# Designing a minibinder against a C4-type zinc ribbon domain-containing protein

The surface this binder covers is helical, with a strip of leucines and isoleucines bordered mostly by glutamate and aspartate. It belongs to a C4-type zinc ribbon domain-containing protein from an unclassified Candidatus Omnitrophota bacterium, and the sequence used may be just one domain. All structures and binding effects here are computed, not measured.

Target: MGKSLMTQVQVKESIDILKKAQEIDRELYGTLHRLEDIPEEKARLDQEFELKKERLRELETAFKKLQLSQKEKEGQLGQKEGQVNKLEGQLSQVKTNKEYSALQQEIASLKADNSLLEEDIIKILDEVEAAEEAVKKERENLKAVEKEFAMLRNELSEKEKKFKENEQRLRQARLEILAKIAPEVRELYDVIVKKKRGMGLAKVYDENCSGCQLALRPQLLNEVRLAQTLVVCENCSRILYFED

Starting 66-residue binder: SRAREILAEAEANERPDWEEAFSLFRFYRSLKANADPDDDDDVEIVERARKAVIGMYRRILRLEAQ

In silico complex, binder last:
């Protein structure tokens, strides 16, 4: 009751047109699949570049940490030098040899502490210099990497443009070829080919559907042979036909 | 200038000891403390002094490794 009667000639003509439409749709759905992949490919490139930028951030953080440590230790040394200067100023004010000797011993002890701190600061100066050079070298390296990633990203954008142009061409060619068949047939094919991602027809082979590989009921096979309607597979819904 | 003479002498010292390194370090700190950060000559001499301290330290390390 829901099937329109057609002649065998009309069914064969429709199948021949749908075979050509399926060749277009195979390429169209392949193009759409490639377009679906482009955003993920761009995202992977962006993530890879962010990972390479993390190396530079680590080096910059280490450099800043050393600069802060240098500044802190230089402040400590300044305070200790002030303490030594104060005590040295007090030497002329003491009245006994015992007081003078005790004060000189305290000054000597502080000066020894200051020399240890001076050595530490000199070591940090060397580390700051080395860290600064490491940052400069990595910045130069990252410039070259950035250019490479920009080129790769542009290549993906050009691919995307080409695939979109190809999609438009294929959709136009599809529209033109499907205009040659009845609207009811076109609507049936459109639902199936979309669901089956470009493969809307299946050849009957060895009493099986070549689309899903399942056996076809004898009554269904007879309906395909009679060619009075377009017959679909009961499992995958592809339009069935006999080659020959 | 006197600062440039001091730094040239320090830079040419092939066999420094730690007392010379401490003296150069104190000189560098004095230059830095008195420098006008907007005067390009002051900025340059402070940076040269800093590198002279590092260079002297590295020479001391090489001598100690012998």
């Amino acid at each position: 009751m829901g099937k329109s009667l057609m002649t065998q000639v009309q069914v064969k003509e429709s199948i021949d047109i749908l075979k050509k439409a399926q060749e277009i749709d195979r390429e169209l759905y392949g193009t759409l699949h490639r377009l679906e992949d482009i955003p993920e490919e761009k995202a992977r490139l962006d993530q890879e570049f962010e990972l390479k930028k993390e190396r530079l951030r680590e080096l910059e953080t280490a450099f800043k940490k050393l600069q802060l440590s240098q500044k802190e230790k230089e402040g400590q040394l300044g305070q200790k030098e002030g303490q030594v200067n104060k005590l040295e100023g007090q030497l002329s004010q003491v009245k006994t040899n015992k007081e003078y000797s005790a004060l000189q011993q305290e000054i000597a002890s502080l000066k020894a502490d200051n020399s240890l701190l001076e050595e530490d600061i000199i070591k940090i100066l060397d580390e700051v210099e080395a860290a600064e050079e490491a940052v400069k070298k990595e910045r130069e390296n990252l410039k070259a990497v950035e250019k490479e990633f920009a080129m790769l990203r542009n290549e993906l954008s050009e691919k995307e443009k080409k695939f979109k142009e190809n999609e438009q061409r294929l959709r136009q060619a599809r529209l033109e070829i499907l205009a040659k068949i009845a609207p009811e047939v076109r609507e049936l094919y459109d639902v199936i080919v979309k669901k089956k991602r470009g493969m809307g027809l299946a050849k009957v082979y060895d009493e099986n559907c070549s689309g899903c590989q399942l056996a076809l009921r004898p009554q269904l096979l007879n309906e395909v042979r009679l060619a009075q309607t377009l017959v679909v597979c009961e499992n995958c819904s592809r339009i069935l036909y006999f080659e020959d | 200038s006197r600062a440039r003479e001091i730094l040239a002498e320090a830079e040419a010292n092939e066999r420094p000891d730690w007392e010379e390194a401490f003296s150069l370090f104190r000189f560098y700190r004095s230059l830095k403390a008195n420098a006008d950060p907007d005067d390009d000559d002051d900025v340059e001499i402070v940076e040269r002094a800093r590198k002279a301290v590092i260079g002297m330290y590295r020479r001391i390390l090489r001598l100690e490794a012998q």

The binder meets the target with its second and third helices. Each round makes substitutions in the best design so far and is compared with it.

## Round 1: tyrosine 28 to glutamine, arginine 29 to glutamate

Problem: What follows from a smaller side chain and a charge reversal in helix 2?

Solution: Predicted binding is far weaker, and the variant cannot be placed reliably. The binder's Arg29 lies against target Leu77 and forms a salt bridge with Glu81, while Tyr28 only grazes target Gln70 and Leu125. Glutamate at 29 would plausibly repel Glu81, though either substitution could contribute.

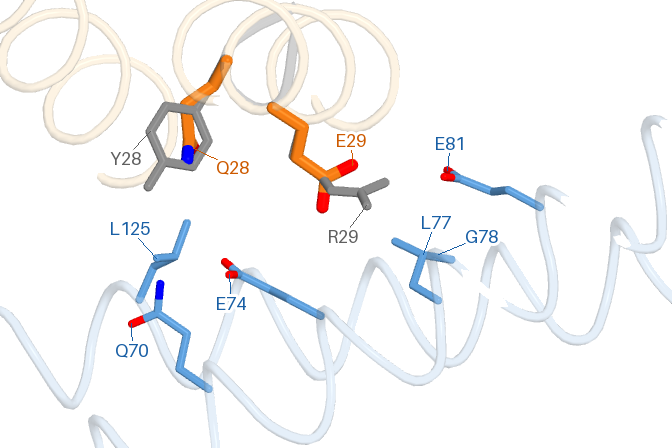
Glu29 and Gln28, laid onto the earlier pose near target Gln70, Leu77, Glu81 and Leu125, with old side chains gray, new ones orange and target residues blue. Only one of the repeated predictions is pictured each time, with dashes for its possible hydrogen bonds; the description keeps to bonds found in a majority of the models.

## Round 2: arginine 29 to histidine, arginine 58 to isoleucine

Problem: How does the binder fare with these arginines exchanged?

Solution: The pair is expected to hurt badly, and no dependable pose emerges. Arg29 pairs with target Glu81, and Arg58, in helix 3, with target Asp126. Histidine is mostly uncharged and isoleucine is nonpolar, so the loss may reflect giving up both salt bridges together.

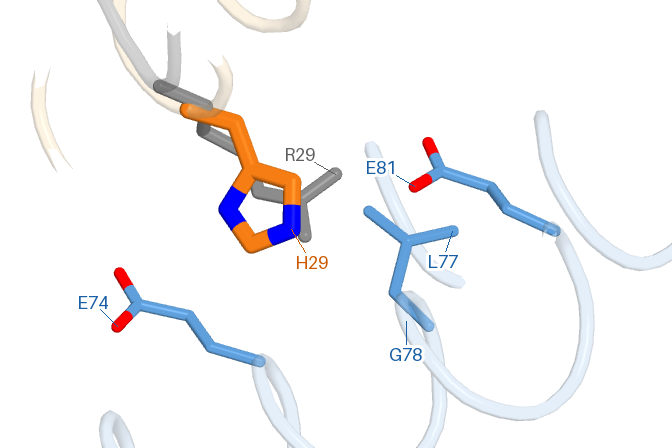
Arginine 29 to histidine, near target Glu74, Leu77 and Glu81.

## Round 3: phenylalanine 27 to leucine, lysine 32 to alanine

Problem: What do two smaller side chains in helix 2 do?

Solution: This variant outperforms the start in silico and becomes the best design so far. Position 27 has no lasting target contact in either form. Ala32 gives up the lysine's salt bridge to target Glu74, while the binder's Lys51 gains one to target Glu129. That exchange may help, but neither substitution can be credited alone.

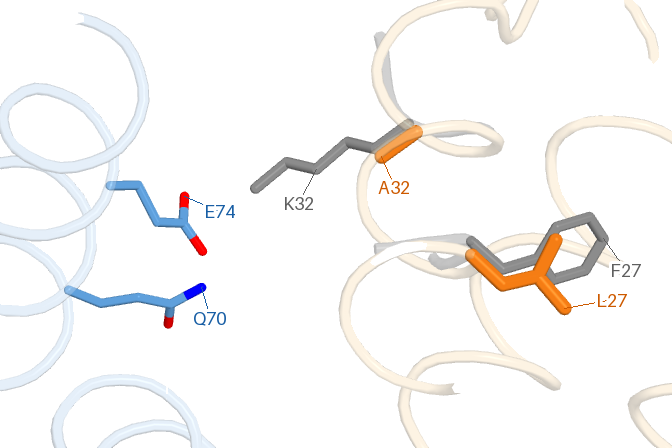
Lysine 32 to alanine and phenylalanine 27 to leucine, with target Gln70 and Glu74.

## Round 4: lysine 51 to alanine, isoleucine 54 to valine

Problem: What happens when helix 3 is trimmed at these positions?

Solution: The result is a large predicted loss, with the binder's placement uncertain. Alanine cannot keep Lys51's bridge to target Glu129. Ile54 rests against target Leu125, Asp126 and Glu129, and valine, a carbon shorter, may fill that space less well.

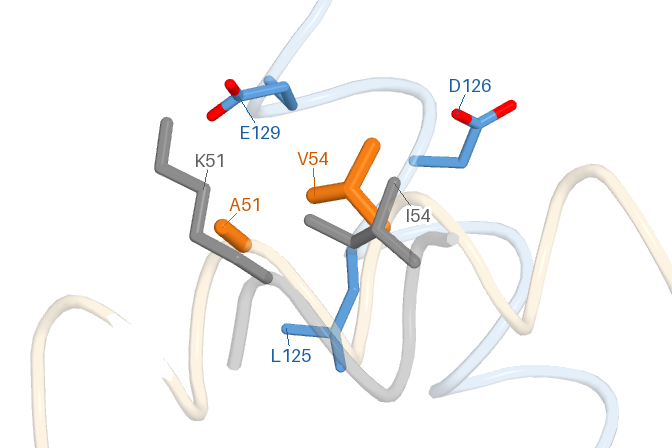
Val54 and Ala51, laid onto the earlier pose beside target Leu125, Asp126 and Glu129.

## Round 5: lysine 51 to alanine, arginine 58 to threonine

Problem: How does helix 3 respond to less positive charge?

Solution: Predicted binding is much weaker. Ala51 loses the link to target Glu129, and Thr58 only brushes target Asp126, where arginine made close contact and a salt bridge. This acidic patch appears to favor long, positive side chains.

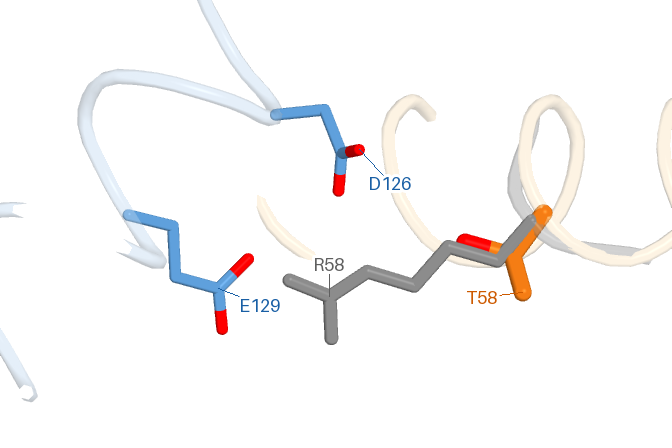
Arginine 58 to threonine, near target Asp126 and Glu129.

## Round 6: lysine 51 to arginine, isoleucine 54 to glutamine

Problem: What comes of a different positive group at 51 and a polar one at 54?

Solution: The variant underperforms in silico. Gln54 hydrogen-bonds to target Glu129 and the backbone of Leu125, but loses contact with Asp126. Arg51 does not keep the bridge to Glu129, and the binder's Phe25 slips away from target Leu77. The new hydrogen bonds apparently fail to repay those losses.

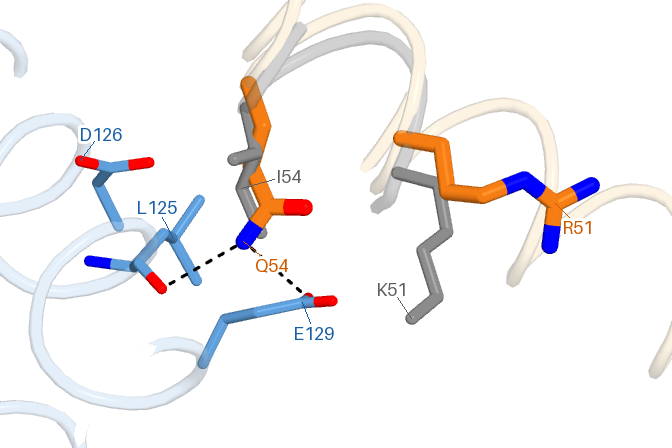
Isoleucine 54 to glutamine and lysine 51 to arginine, with target Leu125, Asp126 and Glu129.

## Round 7: arginine 29 to methionine, tyrosine 57 to histidine

Problem: What is the effect of a nonpolar chain at 29 and a smaller ring at 57?

Solution: The pair is predicted to be neutral and is not kept. Met29 leaves target Leu77 and Glu81 for Glu74. His57 retains tyrosine's contacts with target Ile122, Lys123 and Asp126, adding a hydrogen bond to Asp126, and the binder's Tyr28 settles against target Leu125. These gains may offset the lost salt bridge.

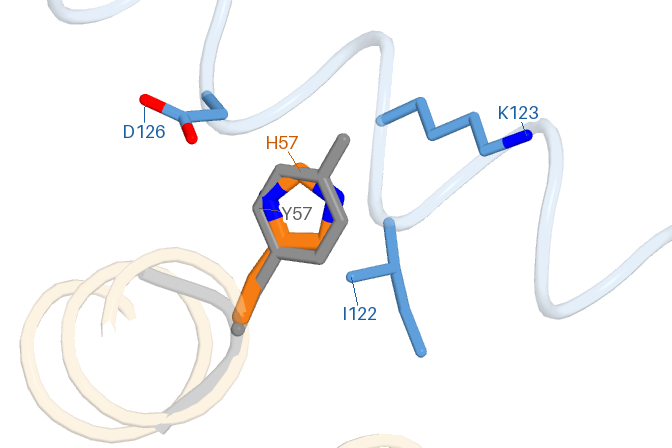
Tyrosine 57 to histidine, beside target Ile122, Lys123 and Asp126.

## Round 8: arginine 2 to serine, valine 53 to isoleucine

Problem: Do a shorter side chain in helix 1 and a longer one in helix 3 matter?

Solution: Predicted binding is about the same, so the best design so far stands. Position 2 makes no persistent target contact either way. Ile53 touches target Ile122 just as valine does, and its extra carbon finds no new partner.

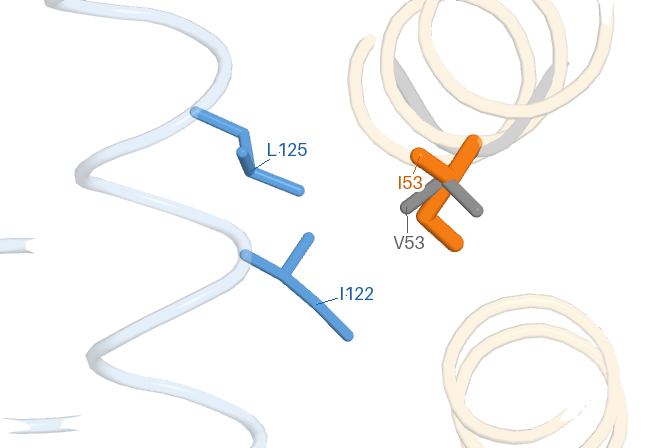
Valine 53 to isoleucine, near target Ile122 and Leu125.

## Round 9: arginine 29 to lysine, isoleucine 54 to valine

Problem: How do two chemically conservative substitutions fare?

Solution: Together they are predicted to be strongly deleterious. Lys29 still meets target Leu77 and bridges to Glu81, and Val54 still touches target Leu125, Asp126 and Glu129, so the contacts do not explain the drop. Valine 54 also features in round 4's loss, which casts suspicion on it without isolating it.

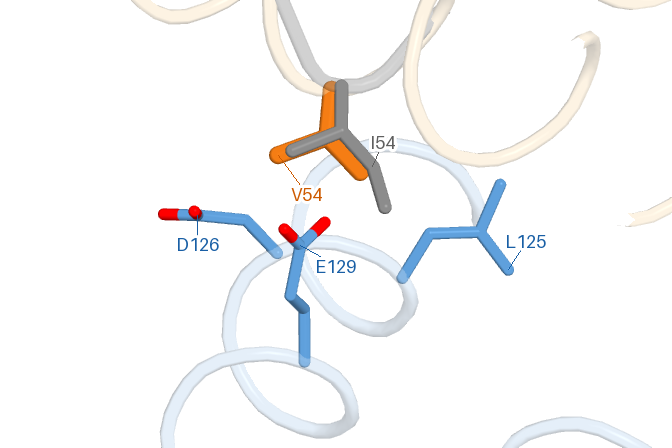
Isoleucine 54 to valine, with target Leu125, Asp126 and Glu129.

## Round 10: arginine 29 to asparagine, arginine 50 to proline

Problem: What do an amide in helix 2 and a proline in helix 3 bring?

Solution: They bring a large predicted loss, and the model finds no trustworthy placement. Neither can supply the arginines' salt bridges, from 29 to target Glu81 and from 50 to target Glu129. Proline also lacks a backbone amide hydrogen and may distort helix 3.

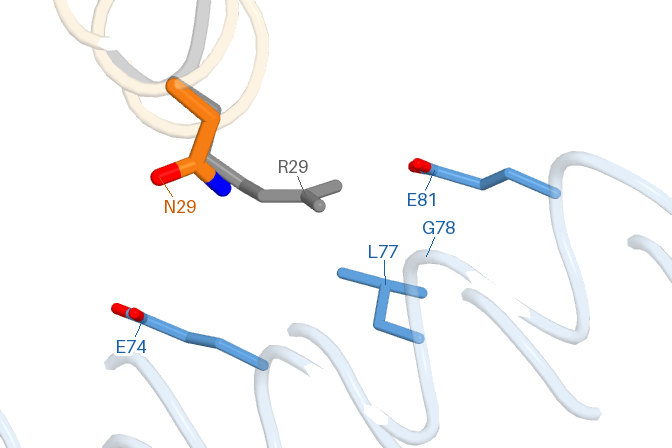
Asn29, laid onto the earlier pose near target Glu74, Leu77 and Glu81.

## Round 11: alanine 21 to phenylalanine, phenylalanine 25 to tyrosine

Problem: What does added aromatic bulk do in helix 2?

Solution: The variant underperforms badly in silico, leaving its pose in doubt. Phe25 nestles among target Leu77, Glu118, Ile121, Ile122 and Leu125, a largely nonpolar site where a hydroxyl could be costly to bury. Ala21 only skims target Ile122, and a ring there may crowd the interface.

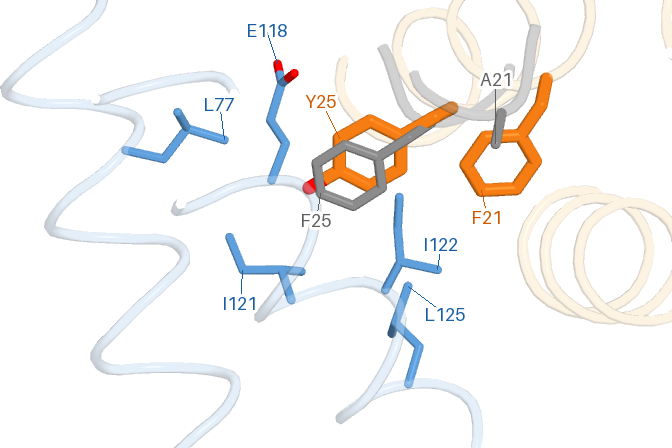
Phenylalanine 25 to tyrosine and alanine 21 to phenylalanine, with target Leu77, Ile121, Ile122 and Leu125.

## Round 12: arginine 29 to histidine, arginine 50 to asparagine

Problem: How do polar side chains serve in place of these arginines?

Solution: Predicted binding is essentially unchanged, and the pair is not carried forward. His29 stays against target Leu77 and hydrogen-bonds to Glu81. Asn50 drops the bridge to target Glu129 and only grazes Gln70 and Leu125. The binder's Arg26 and Tyr28 gain close contact with target Glu118 and Leu125 respectively, while its Phe22 leaves target Ser115. Histidine 29 can evidently be tolerated, which points toward isoleucine 58 in round 2, although the backgrounds differ.

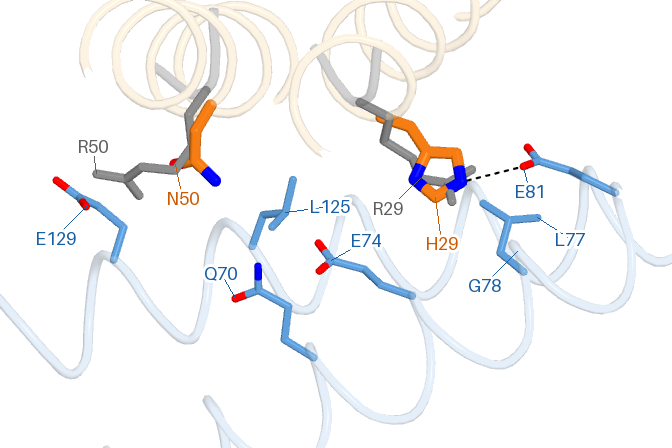
Arginine 29 to histidine and arginine 50 to asparagine, with target Gln70, Leu77, Glu81, Leu125 and Glu129.

## Round 13: arginine 26 to phenylalanine, arginine 50 to asparagine

Problem: What if asparagine 50 is paired with a ring at 26?

Solution: This combination is expected to hurt severely, and it yields no reliable pose. Arg26's salt bridge to target Glu118 goes, along with Arg50's to Glu129. Since asparagine 50 is tolerated in round 12, the likelier cause is the nonpolar ring facing Glu118.

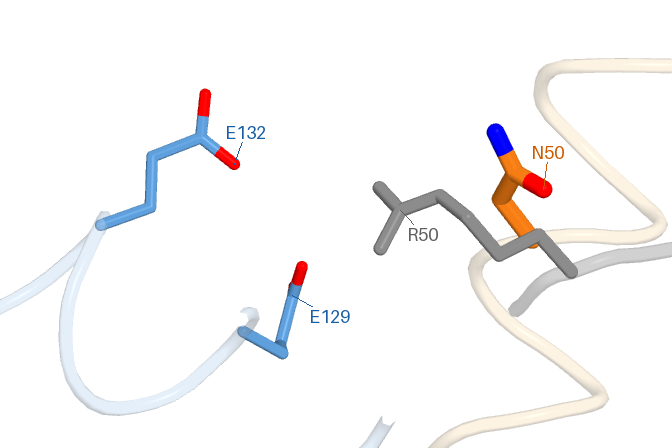
Asn50, laid onto the earlier pose near target Glu129 and Glu132.

## Round 14: arginine 29 to lysine, isoleucine 54 to aspartate

Problem: What happens when lysine 29 is joined by an acid at 54?

Solution: The predicted loss is large. Asp54 puts a negative charge beside target Asp126 and loses isoleucine's contacts with Leu125 and Glu129. Lys29 keeps the bridge to target Glu81 but leaves Leu77. The binder's Arg58 loosens against Asp126, while its Arg50 gains contact with Leu125. Repulsion and poorer nonpolar packing are plausible causes.

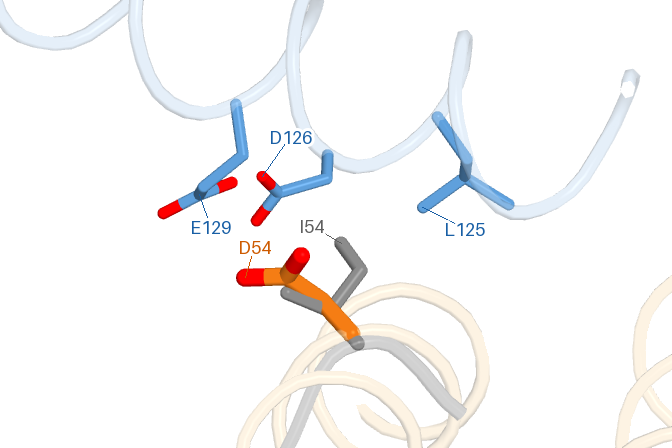
Isoleucine 54 to aspartate, beside target Leu125, Asp126 and Glu129.

## Round 15: phenylalanine 25 to glycine, arginine 29 to proline

Problem: How does helix 2 respond to glycine and proline?

Solution: Predicted binding is far weaker, with no credible placement. Glycine removes the ring from the target's nonpolar strip, and proline cannot reach target Glu81 with a charge. Both also tend to destabilize helices, so the fold itself may suffer.

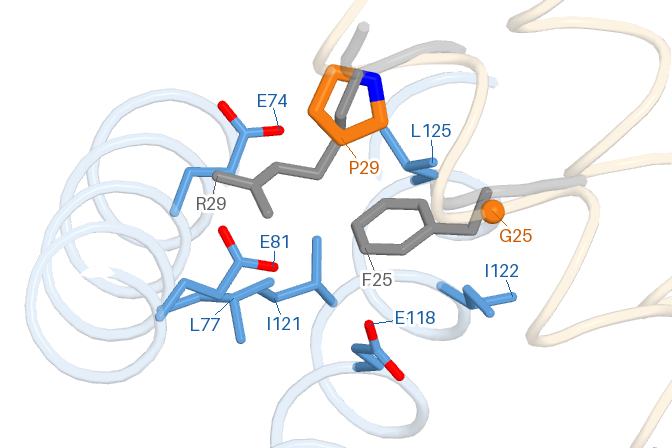
Gly25 and Pro29, laid onto the earlier pose near target Leu77, Glu81, Ile121, Ile122 and Leu125.

## Round 16: phenylalanine 22 to isoleucine, leucine 61 to proline

Problem: What do a branched side chain in helix 2 and a proline in a loop do?

Solution: The pair is predicted to be beneficial and is kept. Ile22 holds phenylalanine's contacts with target Glu118 and Glu119 but gives up Ser115 and Ile122, while the binder's Trp18 gains target Lys123. Position 61 has no lasting target contact before or after. The smaller residue at 22 may let Trp18 settle better, but the two substitutions' effects cannot be separated.

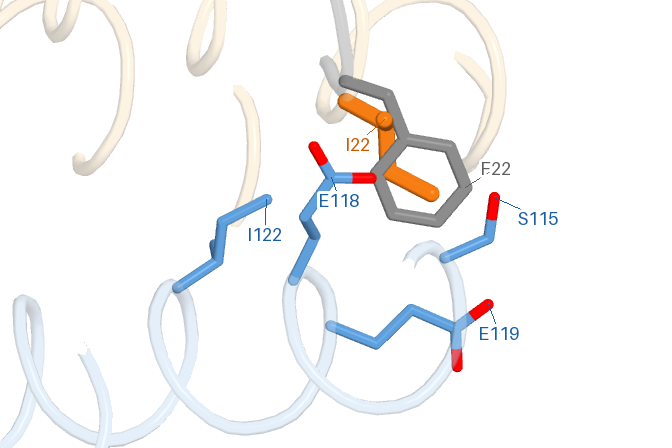
Phenylalanine 22 to isoleucine, with target Ser115, Glu118, Glu119 and Ile122.

## The final design

The overall best comes from round 16 and carries phenylalanine 22 to isoleucine, phenylalanine 27 to leucine, lysine 32 to alanine and leucine 61 to proline. It far outperforms the start in silico, and its interface is modelled with confidence.

Final binder: SRAREILAEAEANERPDWEEAISLFRLYRSLAANADPDDDDDVEIVERARKAVIGMYRRIPRLEAQ

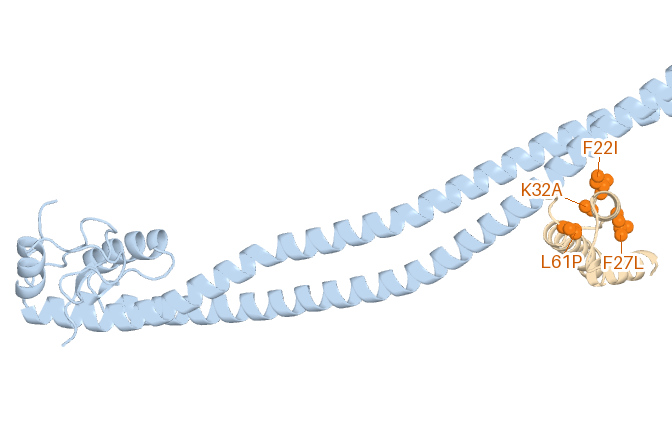
The whole final complex, with the target pale blue, the binder pale orange and side chains that differ from the start as orange spheres.

## What this target wants from a binder

The predictions favor a nonpolar center, with the binder's Phe25 among target Leu77, Ile121, Ile122 and Leu125, and its Ile54 against target Leu125, Asp126 and Glu129. Every variant altering either position fares worse, though always alongside another substitution. The binder's Trp18, valine or isoleucine at 53, and a ring at 57 cover target Ile122, with Ile22 nearby against Glu118 and Glu119.

Around that center, the predictions favor positive binder side chains facing the target's acids, especially Arg26 at Glu118, Lys51 at Glu129 and Arg58 at Asp126. Arg29 and Arg50 also form salt bridges but are replaceable in some combinations, and the best design does without the bridge from position 32.

The models argue against acids at 29 or 54, added bulk at 21 and 25 together, and glycine or proline within the contacting helices.